# A minibinder for the beta sliding clamp, mutant by mutant

The beta sliding clamp of Enterobacterales is the ring that holds DNA polymerase on DNA. The site considered here is an exposed beta strand, with loops and a helix beside it.

Target sequence: MPKNPDKTLEAGCDLLKQAFARAAILSNEKFRGVRLYVSQNQLKITANNPEQEEAEEILDVSYDGTEMEIGFNVSYVLDVLNALKCEDVRLLLTDSVSSVQIEDGASQAAAYVVMPMRL

Starting minibinder, 93 residues: SENEPEVIRNLKKILKDLREVKIKRLVLIMPIEELPTEEDVRRAVEENRDEIERILRRFAERNGFDADKIKVIVKVADNGESIEVYVIFEPEN

Here is the predicted structure of the unmutated complex.
């Protein structure tokens, strides 16, 4: 089956890692969920705290696919980004209930696949 | 399905979710949320070892991975609480 190439996101790995790390600080300690909202050349990452404030990180990214939303345990995503140690990262998205594939943007040597979290 | 252990359900789901790519190495990261401790998860992996190996070897053979180099690792995530099962495939040489 051919892939749907319009759901490929590329971003600076360190910038993405820092945005997730900031969201992780504000997320609930037991419920480590973050929401990713992708739209044209933009990634928005949100997390809630117990005081009902919503933390929001907005990044410029490369993305020209259809809009979608997907949730993850932020710790799993951070583990992958720390393991990759790359300059640019590529996220291959499908839909809100499918796993994300994460790769070094300059390499096809490895792929990491992380299951989504229902939020 | 509804009577399957979580590790088996998640393994089948993550393998179904894969997009077609040309990859030399593949790492699958599956949460285990229904079991409270790392030791419980290790036990579940061991109790289902034969079925896990059957599923993983079939996938490896169909997709150009070395079935003799498959690794299954139970880890605790950086938050100290979430438990993950890593499955690592290496390409055939």
């Amino acid at each position: 089956m051919p892939k749907n190439p319009d759901k490929t996101l590329e971003a600076g790995c360190d910038l993405l890692k820092q945005a997730f790390a900031r969201a992780a600080i504000l997320s609930n300690e037991k419920f480590r969920g973050v929401r990713l909202y992708v739209s044209q050349n933009q990634l928005k990452i949100t997390a809630n705290n117990p005081e009902q404030e919503e933390a929001e990180e907005i990044l410029d990214v490369s993305y020209d696919g259809t809009e979608m939303e997907i949730g993850f345990n932020v710790s799993y995503v951070l583990d992958v980004l720390n393991a990759l140690k790359c300059e640019d990262v590529r996220l291959l998205l499908t839909d809100s209930v499918s796993s994300v594939q994460i790769e070094d943007g300059a390499s096809q040597a490895a792929a990491y696949v992380v299951m989504p979290m229902r939020l | 399905s509804e009577n399957e252990p979580e590790v088996i359900r998640n393994l089948k789901k993550i393998l179904k979710d894969l997009r077609e790519v040309k990859i030399k190495r593949l790492v699958l990261i599956m949460p285990i949320e229904e079991l409270p401790t790392e030791e419980d998860v290790r036990r579940a992996v061991e109790e289902n070892r034969d079925e896990i190996e059957r599923i993983l070897r079939r996938f490896a053979e169909r997709n150009g991975f070395d079935a003799d180099k498959i690794k299954v690792i139970v880890k605790v995530a950086d938050n100290g609480e979430s438990i993950e099962v890593y499955v690592i495939f290496e390409p055939e040489n």

The binder's first strand paired with the clamp's Ala109 to Val113. Its first helix lay over the clamp's Ser98, Ser99, Val113 and Met115, while a later loop and the third strand faced the clamp's helix at Ser75 and Tyr76.

All structures and binding effects here were computed, not measured, and may be mistaken. Each mutant was compared with its parent, the best design up to that point.

## Asp17→His

Following Asp17→His, the complex showed severely impaired predicted binding. From the first helix, aspartate had rested against the clamp's Ser98 and Ser99, hydrogen bonding to both the backbone and side chain of Ser99. Histidine only grazed Ser98, and binder Lys13 lost its hydrogen bond to the backbone of clamp Val97. The ring probably could not stand in for a compact carboxylate.

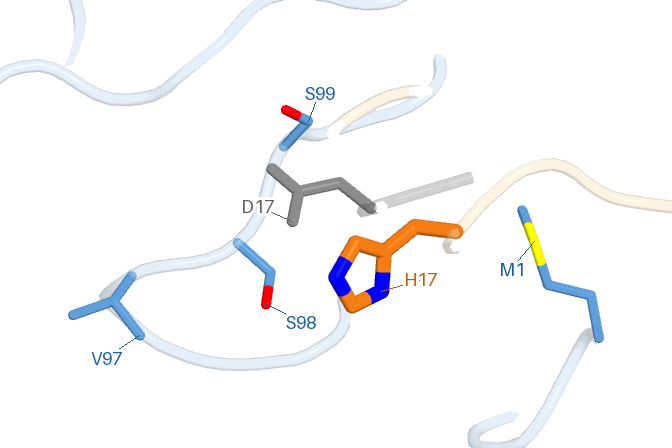
Asp17→His, with the old side chain in gray, the new one in orange, and clamp residues including Val97, Ser98 and Ser99 in blue. In every panel, a dashed line is a polar contact in that particular model; the discussion ignores those that don't recur across predictions.

## Ile14→Asn + Arg25→Phe

With Ile14→Asn + Arg25→Phe, the binder was expected to bind far worse. Ile14 had covered the clamp's Val113 and Met115 from the helix, and Arg25 had paired its strand backbone with the clamp's Ala109 and Ala111. The mutant could not be placed reliably, so its contacts are unknown. A polar amide on a greasy patch is a plausible cause, but either mutation could be responsible.

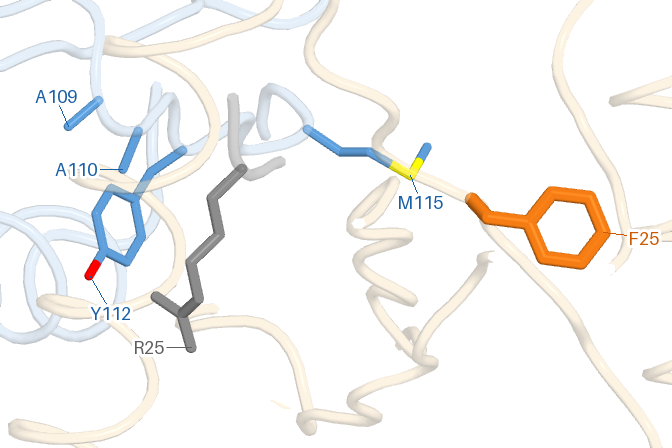
Arg25→Phe, laid onto the parent's pose, near clamp Ala109, Ala110, Tyr112 and Met115.

## Leu18→Lys + Ile23→Leu

The predicted effect of Leu18→Lys + Ile23→Leu on affinity was strongly detrimental. Both sit in the loop after the first helix. Lys18 kept leucine's contact with clamp Val113 and added a hydrogen bond to clamp Gln101, while Leu23 brushed clamp Gln108 where isoleucine had no steady partner. However, binder Asp17 lost its packing and side-chain hydrogen bond with clamp Ser99, and binder Lys13 came off clamp Met115. Those losses may have outweighed the new bond.

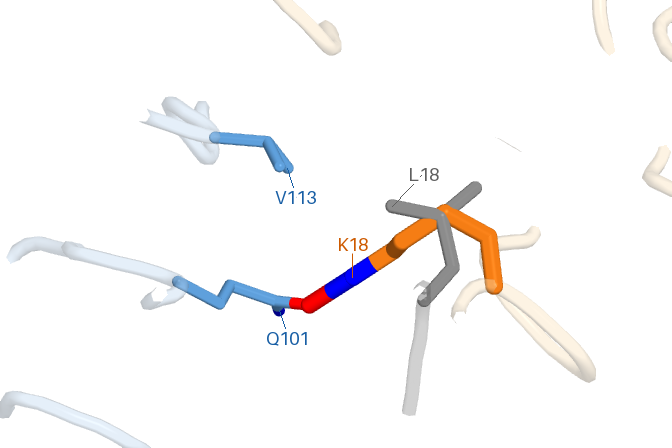
Leu18→Lys beside clamp Gln101 and Val113.

## Leu18→Val + Glu20→Asp

After Leu18→Val + Glu20→Asp, the modelled complex showed improved binding. Both loop side chains got shorter: Val18 only skimmed the clamp's Gln101 and Val113, and Asp20 gave up a faint contact with clamp Met1. Elsewhere, binder Arg19 gained a backbone hydrogen bond to clamp Gln101, and binder Ile29 settled against clamp Tyr76. A trimmer loop may have let other residues seat better. This mutant became the parent.

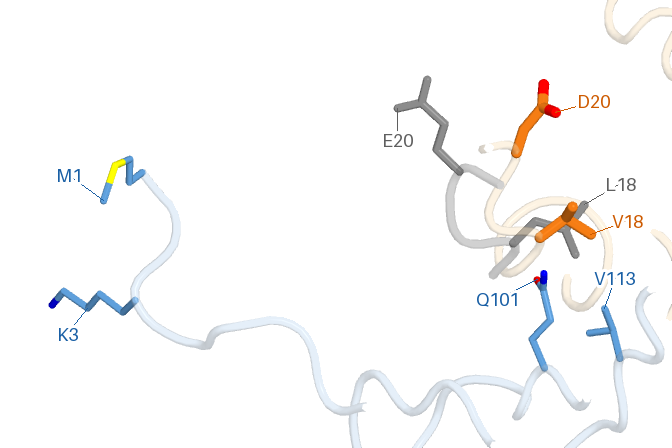
Leu18→Val + Glu20→Asp with clamp Met1, Lys3, Gln101 and Val113.

## Ile23→Gly

With Ile23→Gly, the binder was predicted to bind the clamp better. Neither residue made steady contact with the target, so the contacts do not explain the gain. Glycine allows unusual backbone angles, but any benefit to this loop is conjecture. The mutation was carried forward.

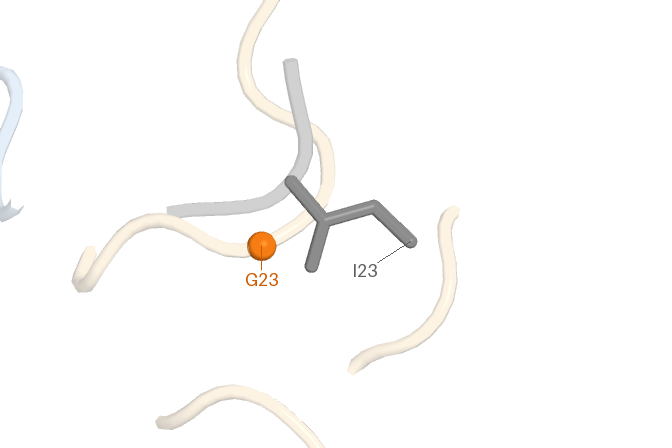
Ile23→Gly, with no clamp residue near enough to be drawn.

## Ile14→Leu + Glu84→Asp

No real effect on affinity was expected from Ile14→Leu + Glu84→Asp. Leucine covered the clamp's Val113 and Met115 as isoleucine had. In the third strand, Asp84 stayed on clamp Tyr76 without glutamate's close approach to the negative clamp Asp79. Meanwhile, binder Lys13, Ile29 and Met30 lost contacts with clamp Met115, perhaps cancelling that relief. The parent was kept.

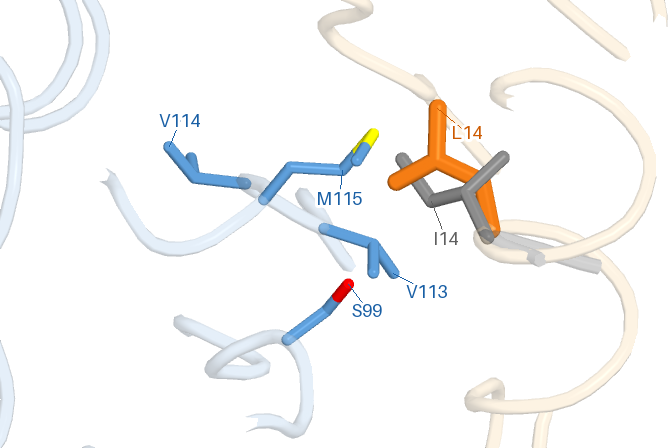
Ile14→Leu among clamp Ser99, Val113, Val114 and Met115.

## Asn79→Asp

Following Asn79→Asp, computed binding was essentially unchanged. In the binder's later loop, asparagine had hydrogen bonded to the backbone of clamp Lys30 and leaned on clamp Arg32. Aspartate instead formed a salt bridge with Arg32 and a hydrogen bond to clamp Ser75. It looked like an even trade, and the parent stayed.

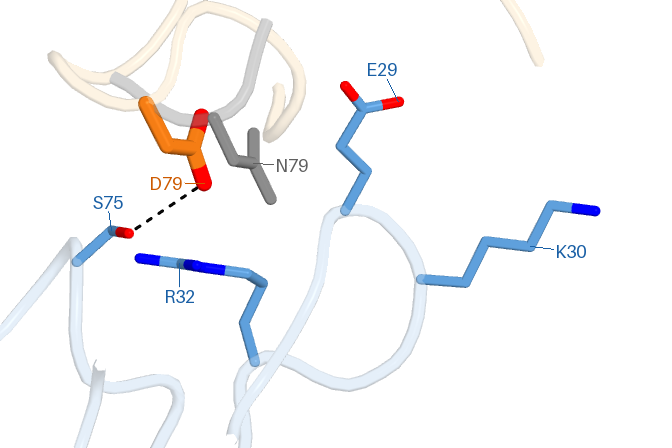
Asn79→Asp near clamp Glu29, Lys30, Arg32 and Ser75.

## Ile14→Tyr + Ser82→Glu

With Ile14→Tyr + Ser82→Glu, the binder was predicted to bind much worse. Tyr14 kept isoleucine's partners, reached clamp Val114 and hydrogen bonded to the backbone of clamp Met115. In the later loop, Glu82 retained serine's bond to clamp Asn73 but lost the clamp's Lys30 and Tyr76. Binder Lys13, Arg19 and Ile29 also lost contacts with clamp Val97, Leu92 and Tyr76, respectively. Extra bulk at either position may have unseated the binder.

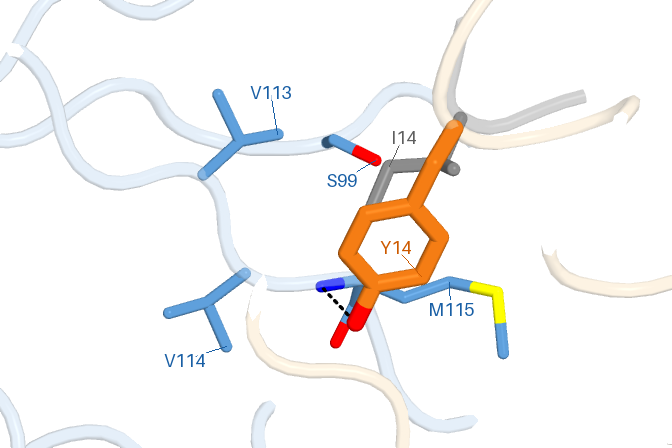
Ile14→Tyr among clamp Ser99, Val113, Val114 and Met115.

## Ala77→Leu

The computed effect of Ala77→Leu on affinity was negligible. This loop alanine had only just reached the clamp's Ser75 and Tyr76. Leucine lay against both, and binder Asp78 no longer sat near the like charge of clamp Asp79. The contacts do not explain why this brought no gain, and the mutation was dropped.

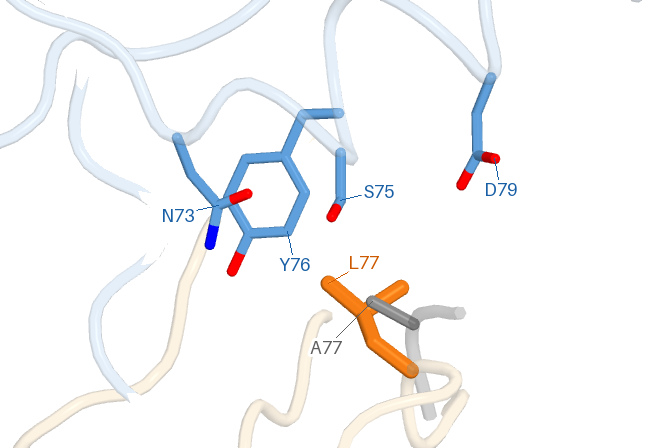
Ala77→Leu beside clamp Asn73, Ser75, Tyr76 and Asp79.

## Glu81→Tyr

After Glu81→Tyr, the complex showed about the same predicted binding. The loop glutamate had grazed clamp Lys30, whereas tyrosine rested on clamp Glu29. This position seemed peripheral, and the parent was retained.

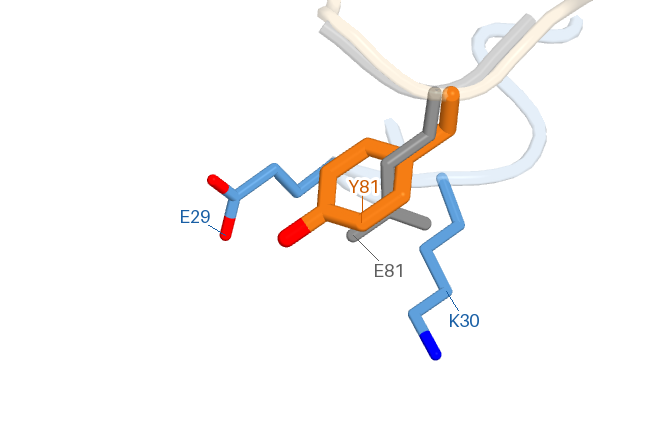
Glu81→Tyr next to clamp Glu29 and Lys30.

## Asp17→His + Lys24→Val

With Asp17→His + Lys24→Val, the binder was expected to bind far more weakly. His17 again lost the bonds to clamp Ser99, and binder Lys13 its bond to clamp Val97. Lys24, just before the first strand, had made a salt bridge to clamp Glu103 and a hydrogen bond to clamp Gln108; valine offered only packing. Since Asp17→His had been very damaging alone, it probably accounted for much of the loss.

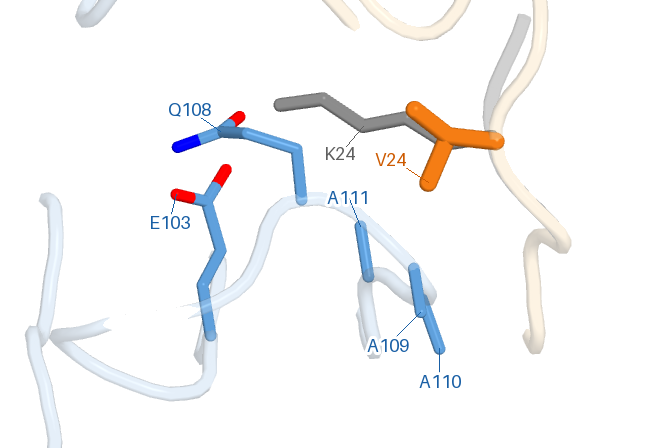
Lys24→Val with clamp Glu103 and Gln108 to Ala111.

## Asn79→Asp + Glu84→Ala

The predicted effect of Asn79→Asp + Glu84→Ala on affinity was beneficial. Binder Asp79 stayed against clamp Arg32 but lost asparagine's bond to clamp Lys30. Ala84 still touched clamp Tyr76, although binder Ser82 no longer did. The clamp's own Asp79 was relieved of nearby negative charge from binder positions 84 and 78, which likely helped. Asn79→Asp alone had been neutral, pointing to Glu84→Ala or the combination. Both mutations entered the parent.

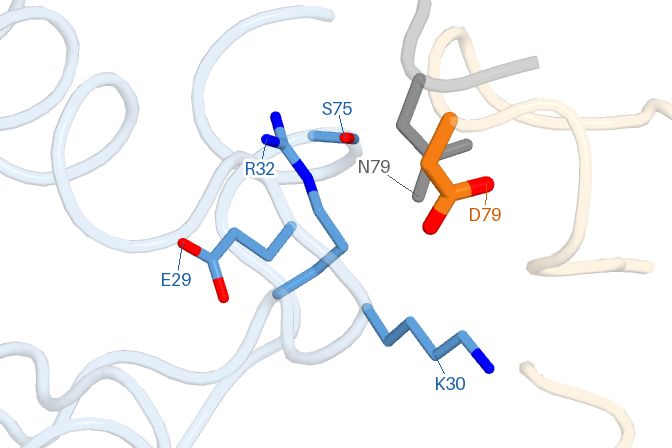
Asn79→Asp in the double mutant, near clamp Glu29, Lys30, Arg32 and Ser75.

## Gly23→Val + Met30→Val

Following Gly23→Val + Met30→Val, modelled binding hardly moved. Glycine had only brushed clamp Ala109, while Val23 nestled against the clamp's Gln108, Ala110 and Ala111. Binder Lys24 exchanged its side-chain bonds to clamp Glu103 and Gln108 for a backbone bond to Gln108. In the first strand, Val30 lost most of methionine's contact with clamp Met115. Gains and losses apparently balanced, and neither mutation was kept.

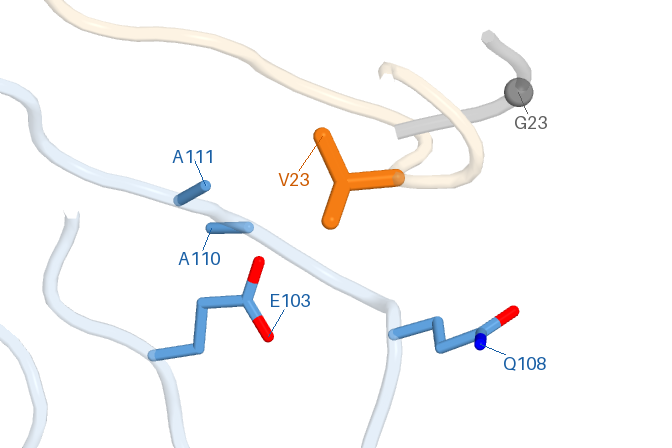
Gly23→Val, with the parent laid onto the new pose, near clamp Glu103, Gln108, Ala110 and Ala111.

## Ala77→Ile

With Ala77→Ile, the binder was predicted to bind about equally well. Isoleucine added clamp Ser75 to alanine's contact with clamp Tyr76, and binder Asp78 replaced binder Asp79 against clamp Arg32. As with leucine, more hydrophobic bulk here seemed to offer little, so alanine stayed.

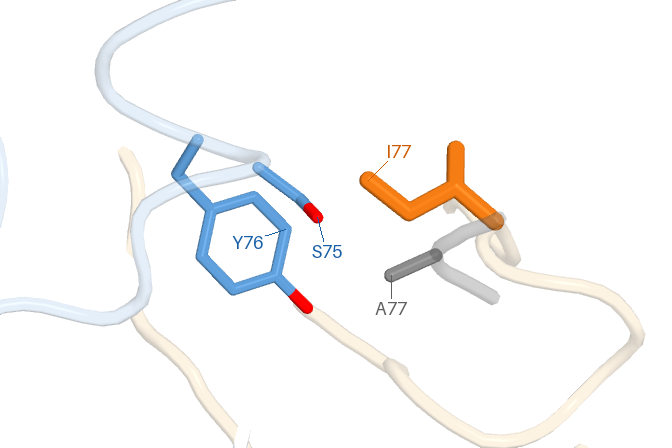
Ala77→Ile beside clamp Ser75 and Tyr76.

## Val18→His + Glu33→Phe

Little effect on affinity was expected from Val18→His + Glu33→Phe. His18 kept a faint contact with clamp Gln101 and left clamp Val113. In the loop after the first strand, Phe33 swapped a salt bridge to clamp Arg118 for packing against the clamp's Phe31 and Met117, while binder Met30 came off clamp Met115. The new hydrophobic contact may only have repaid those losses. The parent was unchanged.

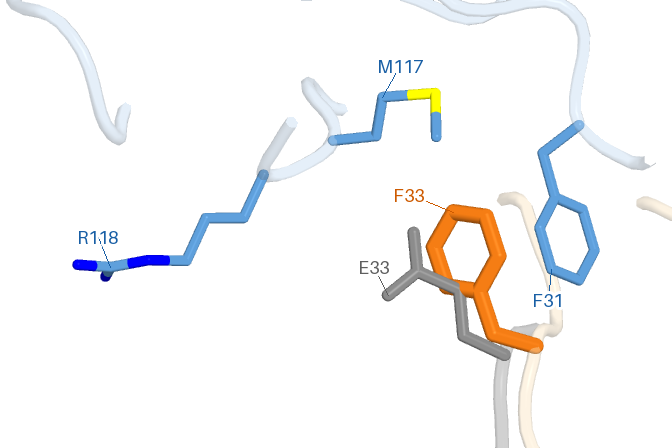
Glu33→Phe with clamp Phe31, Met117 and Arg118.

## Lys24→Arg + Asp78→Glu

After Lys24→Arg + Asp78→Glu, the complex showed much the same predicted binding. Arginine preserved the salt bridge to clamp Glu103 and added hydrogen bonds to the clamp's backbone at Gln108 and Ala110. The longer Glu78 lost aspartate's bond to clamp Ser75. The two may have offset each other, and neither was carried forward.

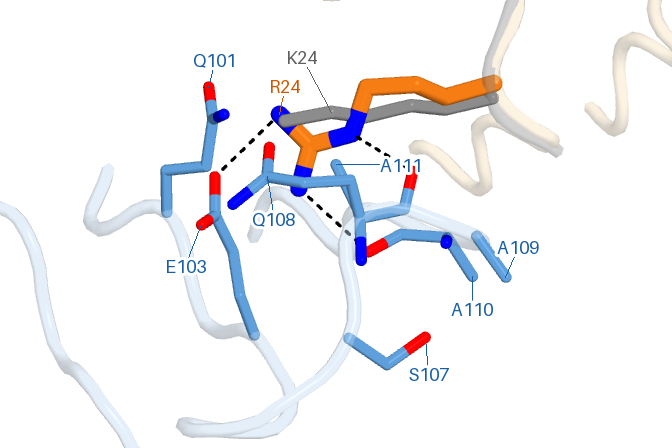
Lys24→Arg near clamp Gln101, Glu103 and Ser107 to Ala111.

## Lys24→Met

With Lys24→Met, the binder was expected to bind about as well as its parent. Methionine lost lysine's salt bridge and hydrogen bond but lay along the clamp's Glu103 and Gln108 to Ala111, and binder Asp79 gained a salt bridge to clamp Arg32. The positive charge thus appeared replaceable, though the parent kept its lysine.

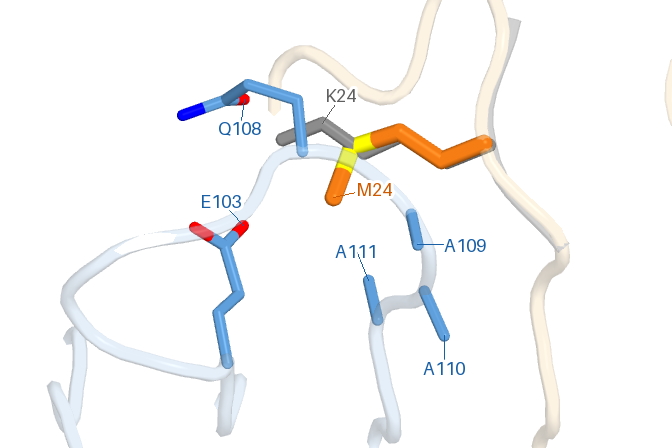
Lys24→Met along clamp Glu103 and Gln108 to Ala111.

## The final design

The best design carried Leu18→Val + Glu20→Asp + Ile23→Gly + Asn79→Asp + Glu84→Ala. Its predicted binding was far better than that of the starting design, and its interface was modelled with confidence.

Final sequence: SENEPEVIRNLKKILKDVRDVKGKRLVLIMPIEELPTEEDVRRAVEENRDEIERILRRFAERNGFDADKIKVIVKVADDGESIAVYVIFEPEN

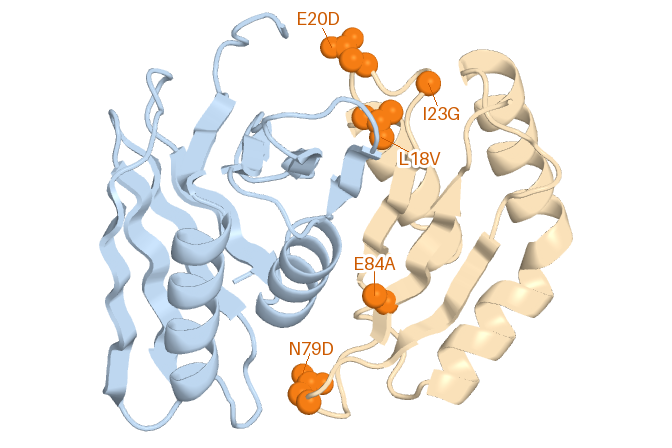
The final complex, with the clamp in pale blue, the binder in pale orange and side chains that differ from the start as orange spheres.

## What the clamp wants from a binder

The predictions favored an interface built on strand pairing, with binder Arg25, Val27 and Ile29 bonded to the clamp's backbone from Ala109 to Met115. Hydrophobic side chains at binder positions 26 to 31 covered that strand and clamp Tyr76. On the binder's helix, the models preferred aspartate at 17, bonded to clamp Ser99, and an aliphatic isoleucine or leucine at 14, over clamp Val113 and Met115. Histidine at 17 was very costly, as were the double mutants carrying asparagine or tyrosine at 14, or lysine at 18.

Around that core, the predictions favored modest side chains: valine at binder position 18 together with aspartate at 20, glycine at 23, and alanine at 84 together with aspartate at 79. Negative charge close to the clamp's Asp79 seems best avoided. Binder position 24 accepted a long side chain, charged or not, while extra bulk at 77 or 81 brought no predicted benefit. Above all, the predictions argued against adding a new contact at the price of the helix's hydrogen bonds to the clamp's Val97 and Ser99.